Interviewer: The target is the sulfur-oxidizing protein SoxY from Alphaproteobacteria: MSNPRLRRRALLTLLALPWPAAAAGLQEAIRDAVGEGAFTEAGITLALPATAENGGQVPLTVQVESPQTEALHVTAIHIFATRNPTPGVASFRLTPLLARAEVQTRIRLAEHQQVIAIAVMSDGTRRRAVAEARVSTGGCLA

The starting nanobody, numbered sequentially, is: QVQLQESGGGLVQPGGSLRLSCAASGTSYKLLLMGWYRQAPGKERELVASIDFDDRTKYAESVEGRFTISRDNVKNTLYLQMNSLKPEDTAMYYCRDELIFSWGQGTQVTVSS

Predicted structure:
Amino acid sequence: MSNPRLRRRALLTLLALPWPAAAAGLQEAIRDAVGEGAFTEAGITLALPATAENGGQVPLTVQVESPQTEALHVTAIHIFATRNPTPGVASFRLTPLLARAEVQTRIRLAEHQQVIAIAVMSDGTRRRAVAEARVSTGGCLA
Amino acid sequence: QVQLQESGGGLVQPGGSLRLSCAASGTSYKLLLMGWYRQAPGKERELVASIDFDDRTKYAESVEGRFTISRDNVKNTLYLQMNSLKPEDTAMYYCRDELIFSWGQGTQVTVSS
Repeated sequence: MSNPRLRRRALLTLLALPWPAAAAGLQEAIRDAVGEGAFTEAGITLALPATAENGGQVPLTVQVESPQTEALHVTAIHIFATRNPTPGVASFRLTPLLARAEVQTRIRLAEHQQVIAIAVMSDGTRRRAVAEARVSTGGCLA
Repeated sequence: QVQLQESGGGLVQPGGSLRLSCAASGTSYKLLLMGWYRQAPGKERELVASIDFDDRTKYAESVEGRFTISRDNVKNTLYLQMNSLKPEDTAMYYCRDELIFSWGQGTQVTVSS
């Protein structure tokens, strides 16, 4: 995807939507991944280190409280970053055969920002966790 | 289970001011992408102000310069300061968390002329 900030200046008939362009991209990515509807913040945790020295490989753990049965299990976990060029960072499909509803991975974060994890449950409910991610610049512009 | 509760509406004379509040319930809830909408009788619901995760704001042309959106993430509360109110601002006002995609019940603002 090309630079969405430059697309705010494409100009023609589209007034800037009431949302800033970066926020509209995030909202659309979440809607496309999980649809609309209510979220709860209970039953999900998102862990990141207090400071990541390498923004290209930030460790991240998402844990979801789940029995992981046919009746109730996590079907997907989606991860978003509020200030990355592409807000959808990673998506994982899970099945009830997994003993733990947990994802451990590394993600790229362009700068200090918020990271959002959304778990989709087999009963259609959605859980959301938000964490601040700090990326050390070491005196360089990221 | 996250709920949005609007308050601060009421009856006010033209030229007056009101401050609307929208409180979010939840232990770790953060107000990242939020908007204030309004719906006058017989009209469609319209967005009047928005604030994103970087505190960038946008306003409908009809309220720009008169309304100010803000938030306090310590109190988990969104605000709309409405100054220089006009009869055409009469509407039910709603807040919306655009990452939750849900609405509150609304608070009535009536500007009597």

Designer: All structures and effects here come from computational predictions of the interface, not measurements.

Interviewer: The first variant is S28R+L31F+K58Y. Binder S28 grazes target E41, L31 has no steady contact, and K58 rests on target P18. What is the expected effect?

Designer: It is expected to enhance binding greatly, and becomes the reference. R28 packs against target E41 and hydrogen-bonds to its backbone, Y58 covers target L17 and P18, and F31 makes no steady contact. The larger side chains may bury more surface, though their effects cannot be separated.

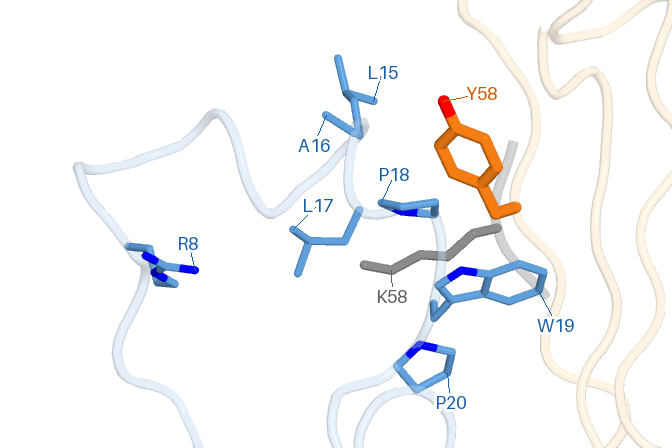
K58Y near target L17, P18 and W19, with the old side chain gray, the new one orange and target residues blue. Here and below, any dashes link polar atoms that lie close in one sampled model; the text follows the consensus of the predictions, so the two can differ.

Interviewer: Binder F101 lies against target Q27, R31 and E36. How does F101Y alter recognition?

Designer: Predicted recognition is essentially unchanged, so the reference stays. Y101 keeps only target R31, and the hydroxyl apparently offers no net benefit.

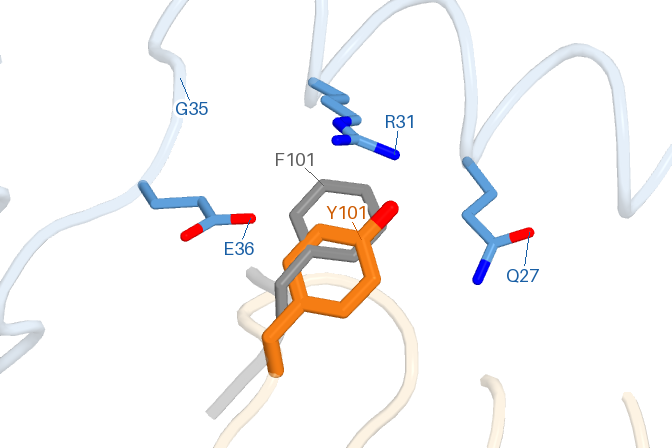
F101Y beside target Q27, R31 and E36.

Interviewer: Binder D54 and D97 form salt bridges with target R83 and R128 respectively, while S102 has no steady contact. Does binding drop with D54Q+D97E+S102Y?

Designer: Yes, predicted binding drops sharply, and no reliable pose emerges. Removing one charge and lengthening the other acidic side chain may disrupt both bridges, but no single mutation can be blamed.

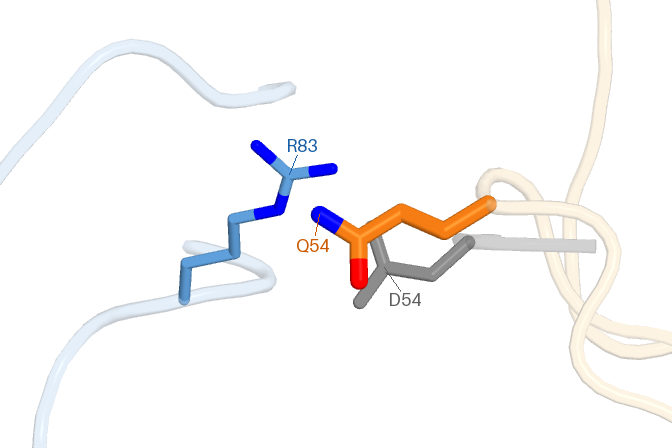
D54Q near target R83, with the variant laid onto the earlier design's pose.

Interviewer: What is the expected outcome of L32M+Y58L+L99I? Binder L32 touches target I116 and V130, Y58 touches L17 and P18, and L99 touches L26, Q27 and I30.

Designer: Probably much weaker binding, with no dependable placement. All the replacements are hydrophobic, so shape may matter, but the cause is unresolved.

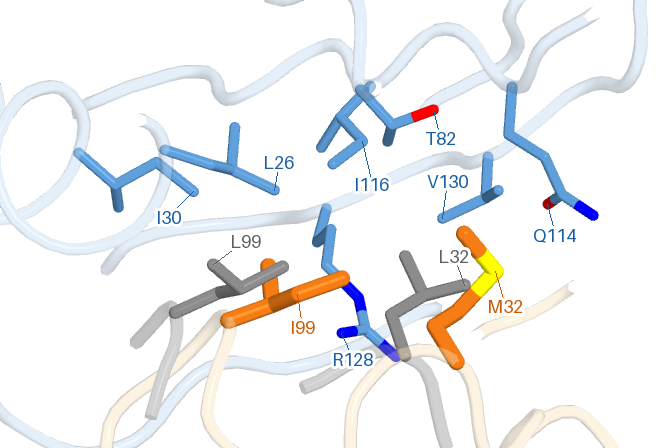
L99I and L32M among target L26, I30, I116 and V130.

Interviewer: Binder I100 packs against target F39. What effect is expected from I100Q?

Designer: It is expected to diminish binding. Q100 keeps that contact and hydrogen-bonds to the backbone of target G37 and F39. However, binder V2 and Y29 lose their backbone bonds to target F39 and E41, which may outweigh the gain.

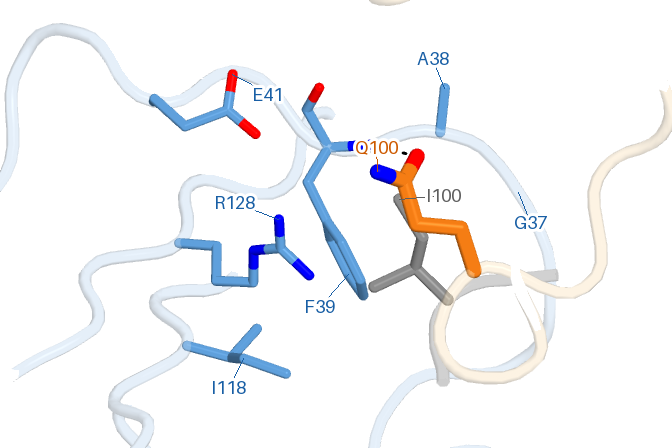
I100Q near target G37 and F39.

Interviewer: Binder Y29 touches target F39 and E41, with a backbone hydrogen bond to the latter. How does Y29F change recognition?

Designer: Predicted recognition worsens. F29 keeps those contacts, while binder D52 leaves target P20. The contacts don't clearly explain why losing the hydroxyl matters.

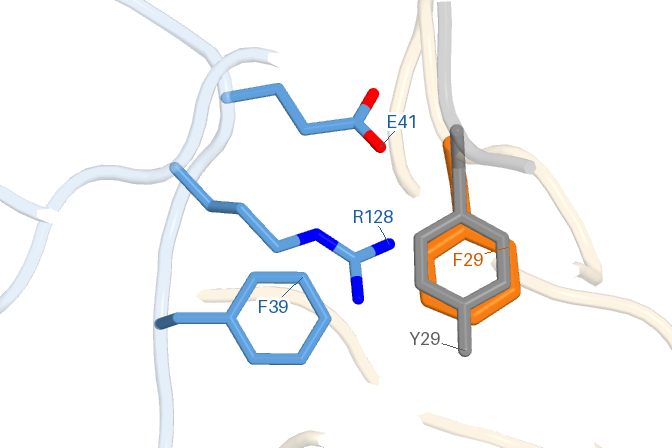
Y29F beside target F39 and E41.

Interviewer: Does binding fall with L32R+L99S+F101Y? Both binder leucines meet hydrophobic target residues, and F101 lies on target Q27, R31 and E36.

Designer: Yes, it is predicted to fall steeply, without a credible pose. F101Y alone is neutral, so putting a charge and a small polar group in place of the leucines is the likelier cause.

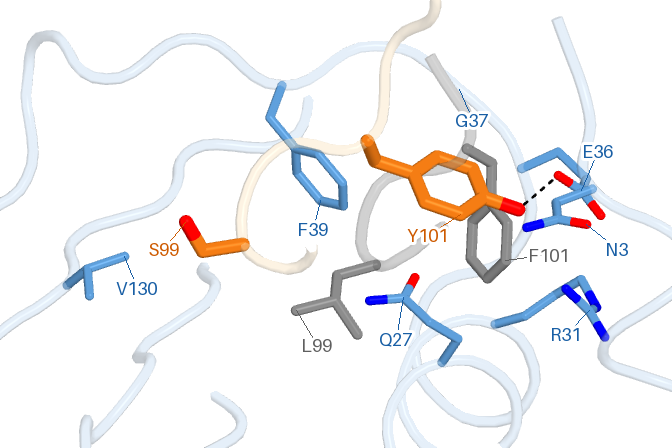
F101Y and L99S with target Q27, R31, E36 and F39.

Interviewer: Binder Y58 covers target L17 and P18. What is the expected outcome of Y58M?

Designer: Probably unchanged binding, so the reference stands. M58 retains only target P18, suggesting that the ring and its L17 contact are dispensable here.

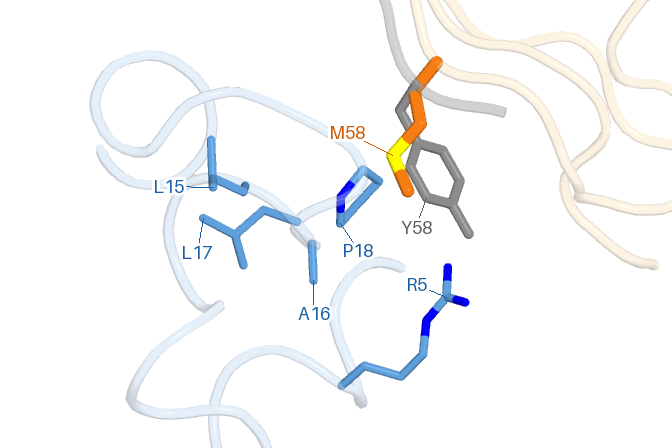
Y58M near target L17 and P18.

Interviewer: Binder L32 sits on target I116 and V130. What should L32F do?

Designer: It is expected to diminish binding greatly. F32 meets target Q114 and V130, and the pose shifts. Binder D52 and F53 gain contacts with target R83, but V2, R28 and Y29 lose contacts around target F39 and E41. The ring is probably too bulky.

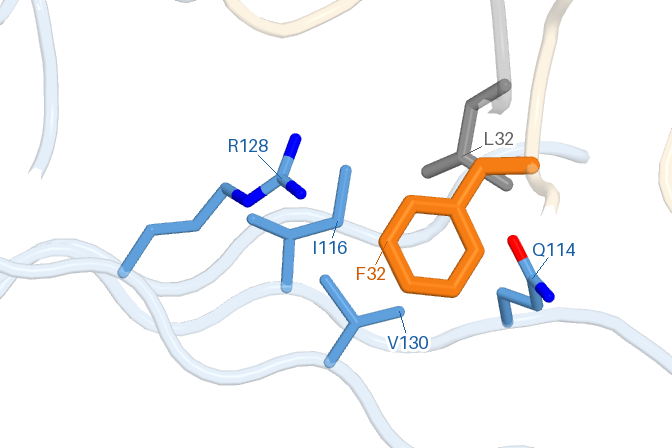
L32F among target Q114, I116 and V130.

Interviewer: How does L32I+G35H+L99I alter recognition? Binder L32 touches target I116 and V130, G35 has no steady partner, and L99 touches target L26, Q27 and I30.

Designer: Predicted recognition improves greatly, making this the reference. In a shifted pose, I99 reaches target L26, I30, F39, I116 and R128, and I32 meets Q114 and V130. H35 makes no steady contact. Binder D52 gains a salt bridge to target R83, and F31 a backbone bond to target Q114. The isoleucines may fit this largely hydrophobic surface better, but L99I also appears in an earlier, much weaker variant, so the credit belongs to the combination.

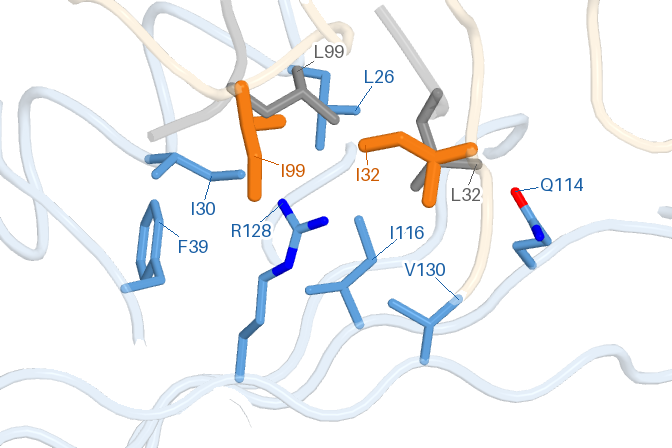
L99I and L32I among target L26, I30, F39, I116 and V130.

Interviewer: Binder Y29 contacts target E41, F31 bonds through its backbone to target Q114, and Y58 spans target P18, W19 and P20. Does Y29N+F31M+Y58F lower binding?

Designer: Yes, the predicted drop is large. N29 hydrogen-bonds to target E41 and touches V130, but M31 only brushes Q114 and F58 keeps just W19. Binder V2 also loses its bond to target F39. These scattered losses probably add up.

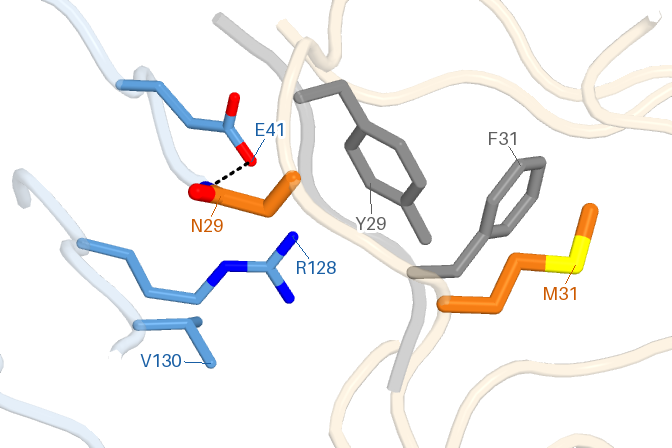
Y29N and F31M near target E41, R128 and V130.

Interviewer: Binder K30 touches target V130 and makes a backbone bond to E41. What outcome is expected for K30R?

Designer: Probably unchanged binding, and it is not kept. R30 loses the bond but retains target V130, so either long, positive side chain seems acceptable.

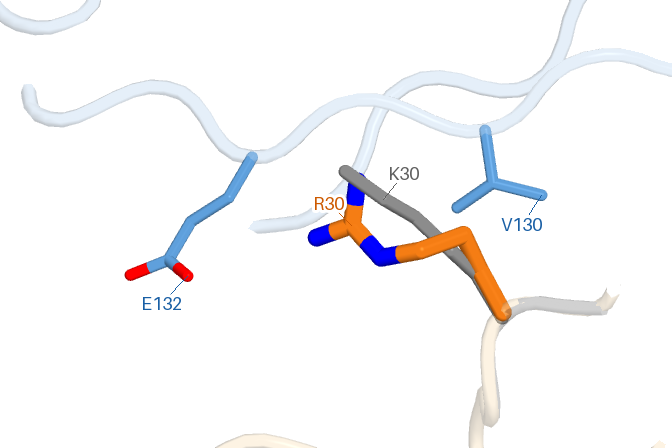
K30R beside target V130 and E132.

Interviewer: Binder F53 contacts target R83, H112, Q113, Q114 and E132. Binder E98 packs and backbone-bonds with target Q27, and I100 grazes target R128. What is the expected effect of F53S+E98I+I100D?

Designer: It is expected to diminish binding substantially. I98 keeps target Q27 and adds A23, D100 skims F39, and S53 retains only Q114. Losing the ring's broad coverage is a plausible cause, though not isolated.

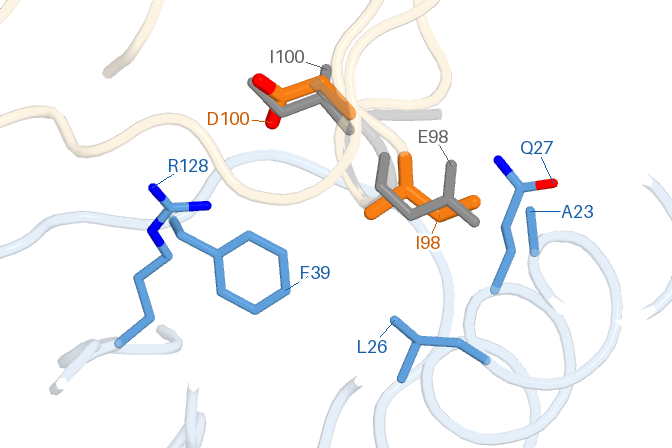
E98I and I100D near target A23, Q27, F39 and R128.

Interviewer: With binder I100 only brushing target R128 in this reference, how does I100Q affect recognition?

Designer: Predicted recognition improves, and this becomes the reference. Q100 makes a backbone hydrogen bond to target Q27, while binder Y29 moves from target E41 to R128. Earlier, I100 packed against target F39. Here it has little packing to give up, which may explain the opposite result.

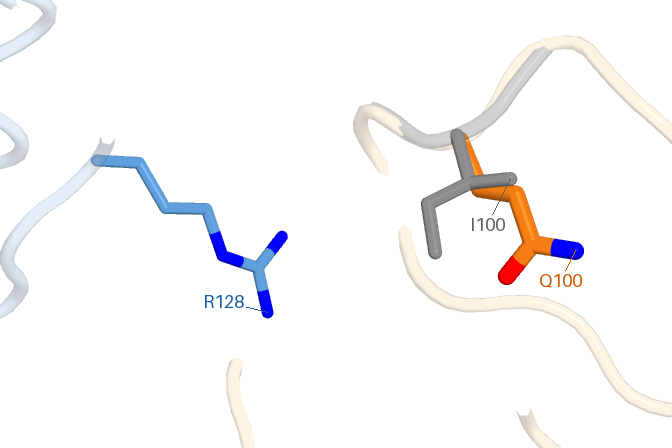
I100Q near target R128.

Interviewer: Binder Y29 rests on target R128, L33 on W19, and S50 grazes P20. Does binding decline with Y29L+L33T+S50K?

Designer: Yes, predicted binding declines sharply. The pose shifts, L29 has no steady contact, T33 leaves target W19, and K50 only skims W19, P20 and A23. Binder R28 and I32 also lose packing. Smaller side chains at 29 and 33 may remove support, and the long lysine may fit poorly.

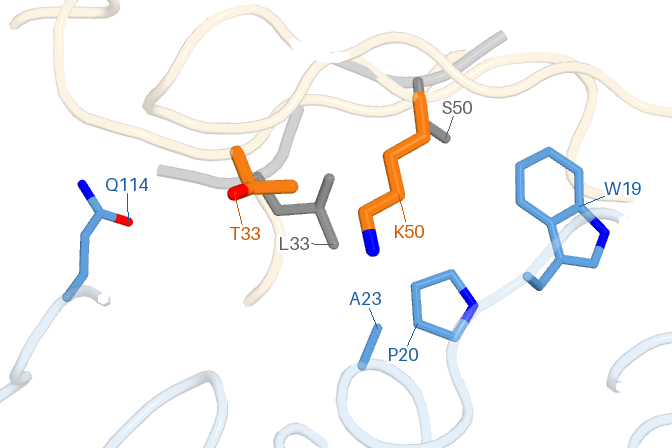
L33T and S50K near target W19, P20, A23 and Q114.

Interviewer: Which design is best overall?

Designer: The one carrying S28R+L31F+L32I+G35H+K58Y+L99I+I100Q, predicted to bind far better than the start: QVQLQESGGGLVQPGGSLRLSCAASGTRYKFILMHWYRQAPGKERELVASIDFDDRTYYAESVEGRFTISRDNVKNTLYLQMNSLKPEDTAMYYCRDEIQFSWGQGTQVTVSS

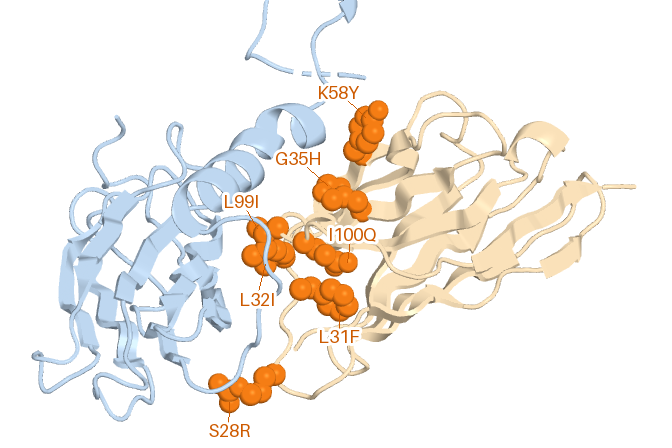
The final complex, with the target pale blue, the binder pale orange and side chains differing from the start as orange spheres.

Interviewer: What does this target want from a binder?

Designer: The predictions favor compact hydrophobic side chains at binder 32 and 99, covering target L26, I30, F39, I116 and V130. Around them, they favor binder L33 and Y58 on target W19, F53 near target H112 and Q114, and F101 against target Q27 and R31. Acidic binder D52 and D54 pair with target R83, and D97 with target R128, while binder V2 and R28 hold the backbone of target F39 and E41.

They also favor keeping tyrosine at binder 29, and glutamine at 100 only in the later pose. Positions 30, 58 and 101 tolerate some substitution. They argue against a bulky ring at 32 and, less certainly because those mutations come in groups, against polar replacements at 32 or 99, shrinking 33 or 53, and disturbing the salt bridges.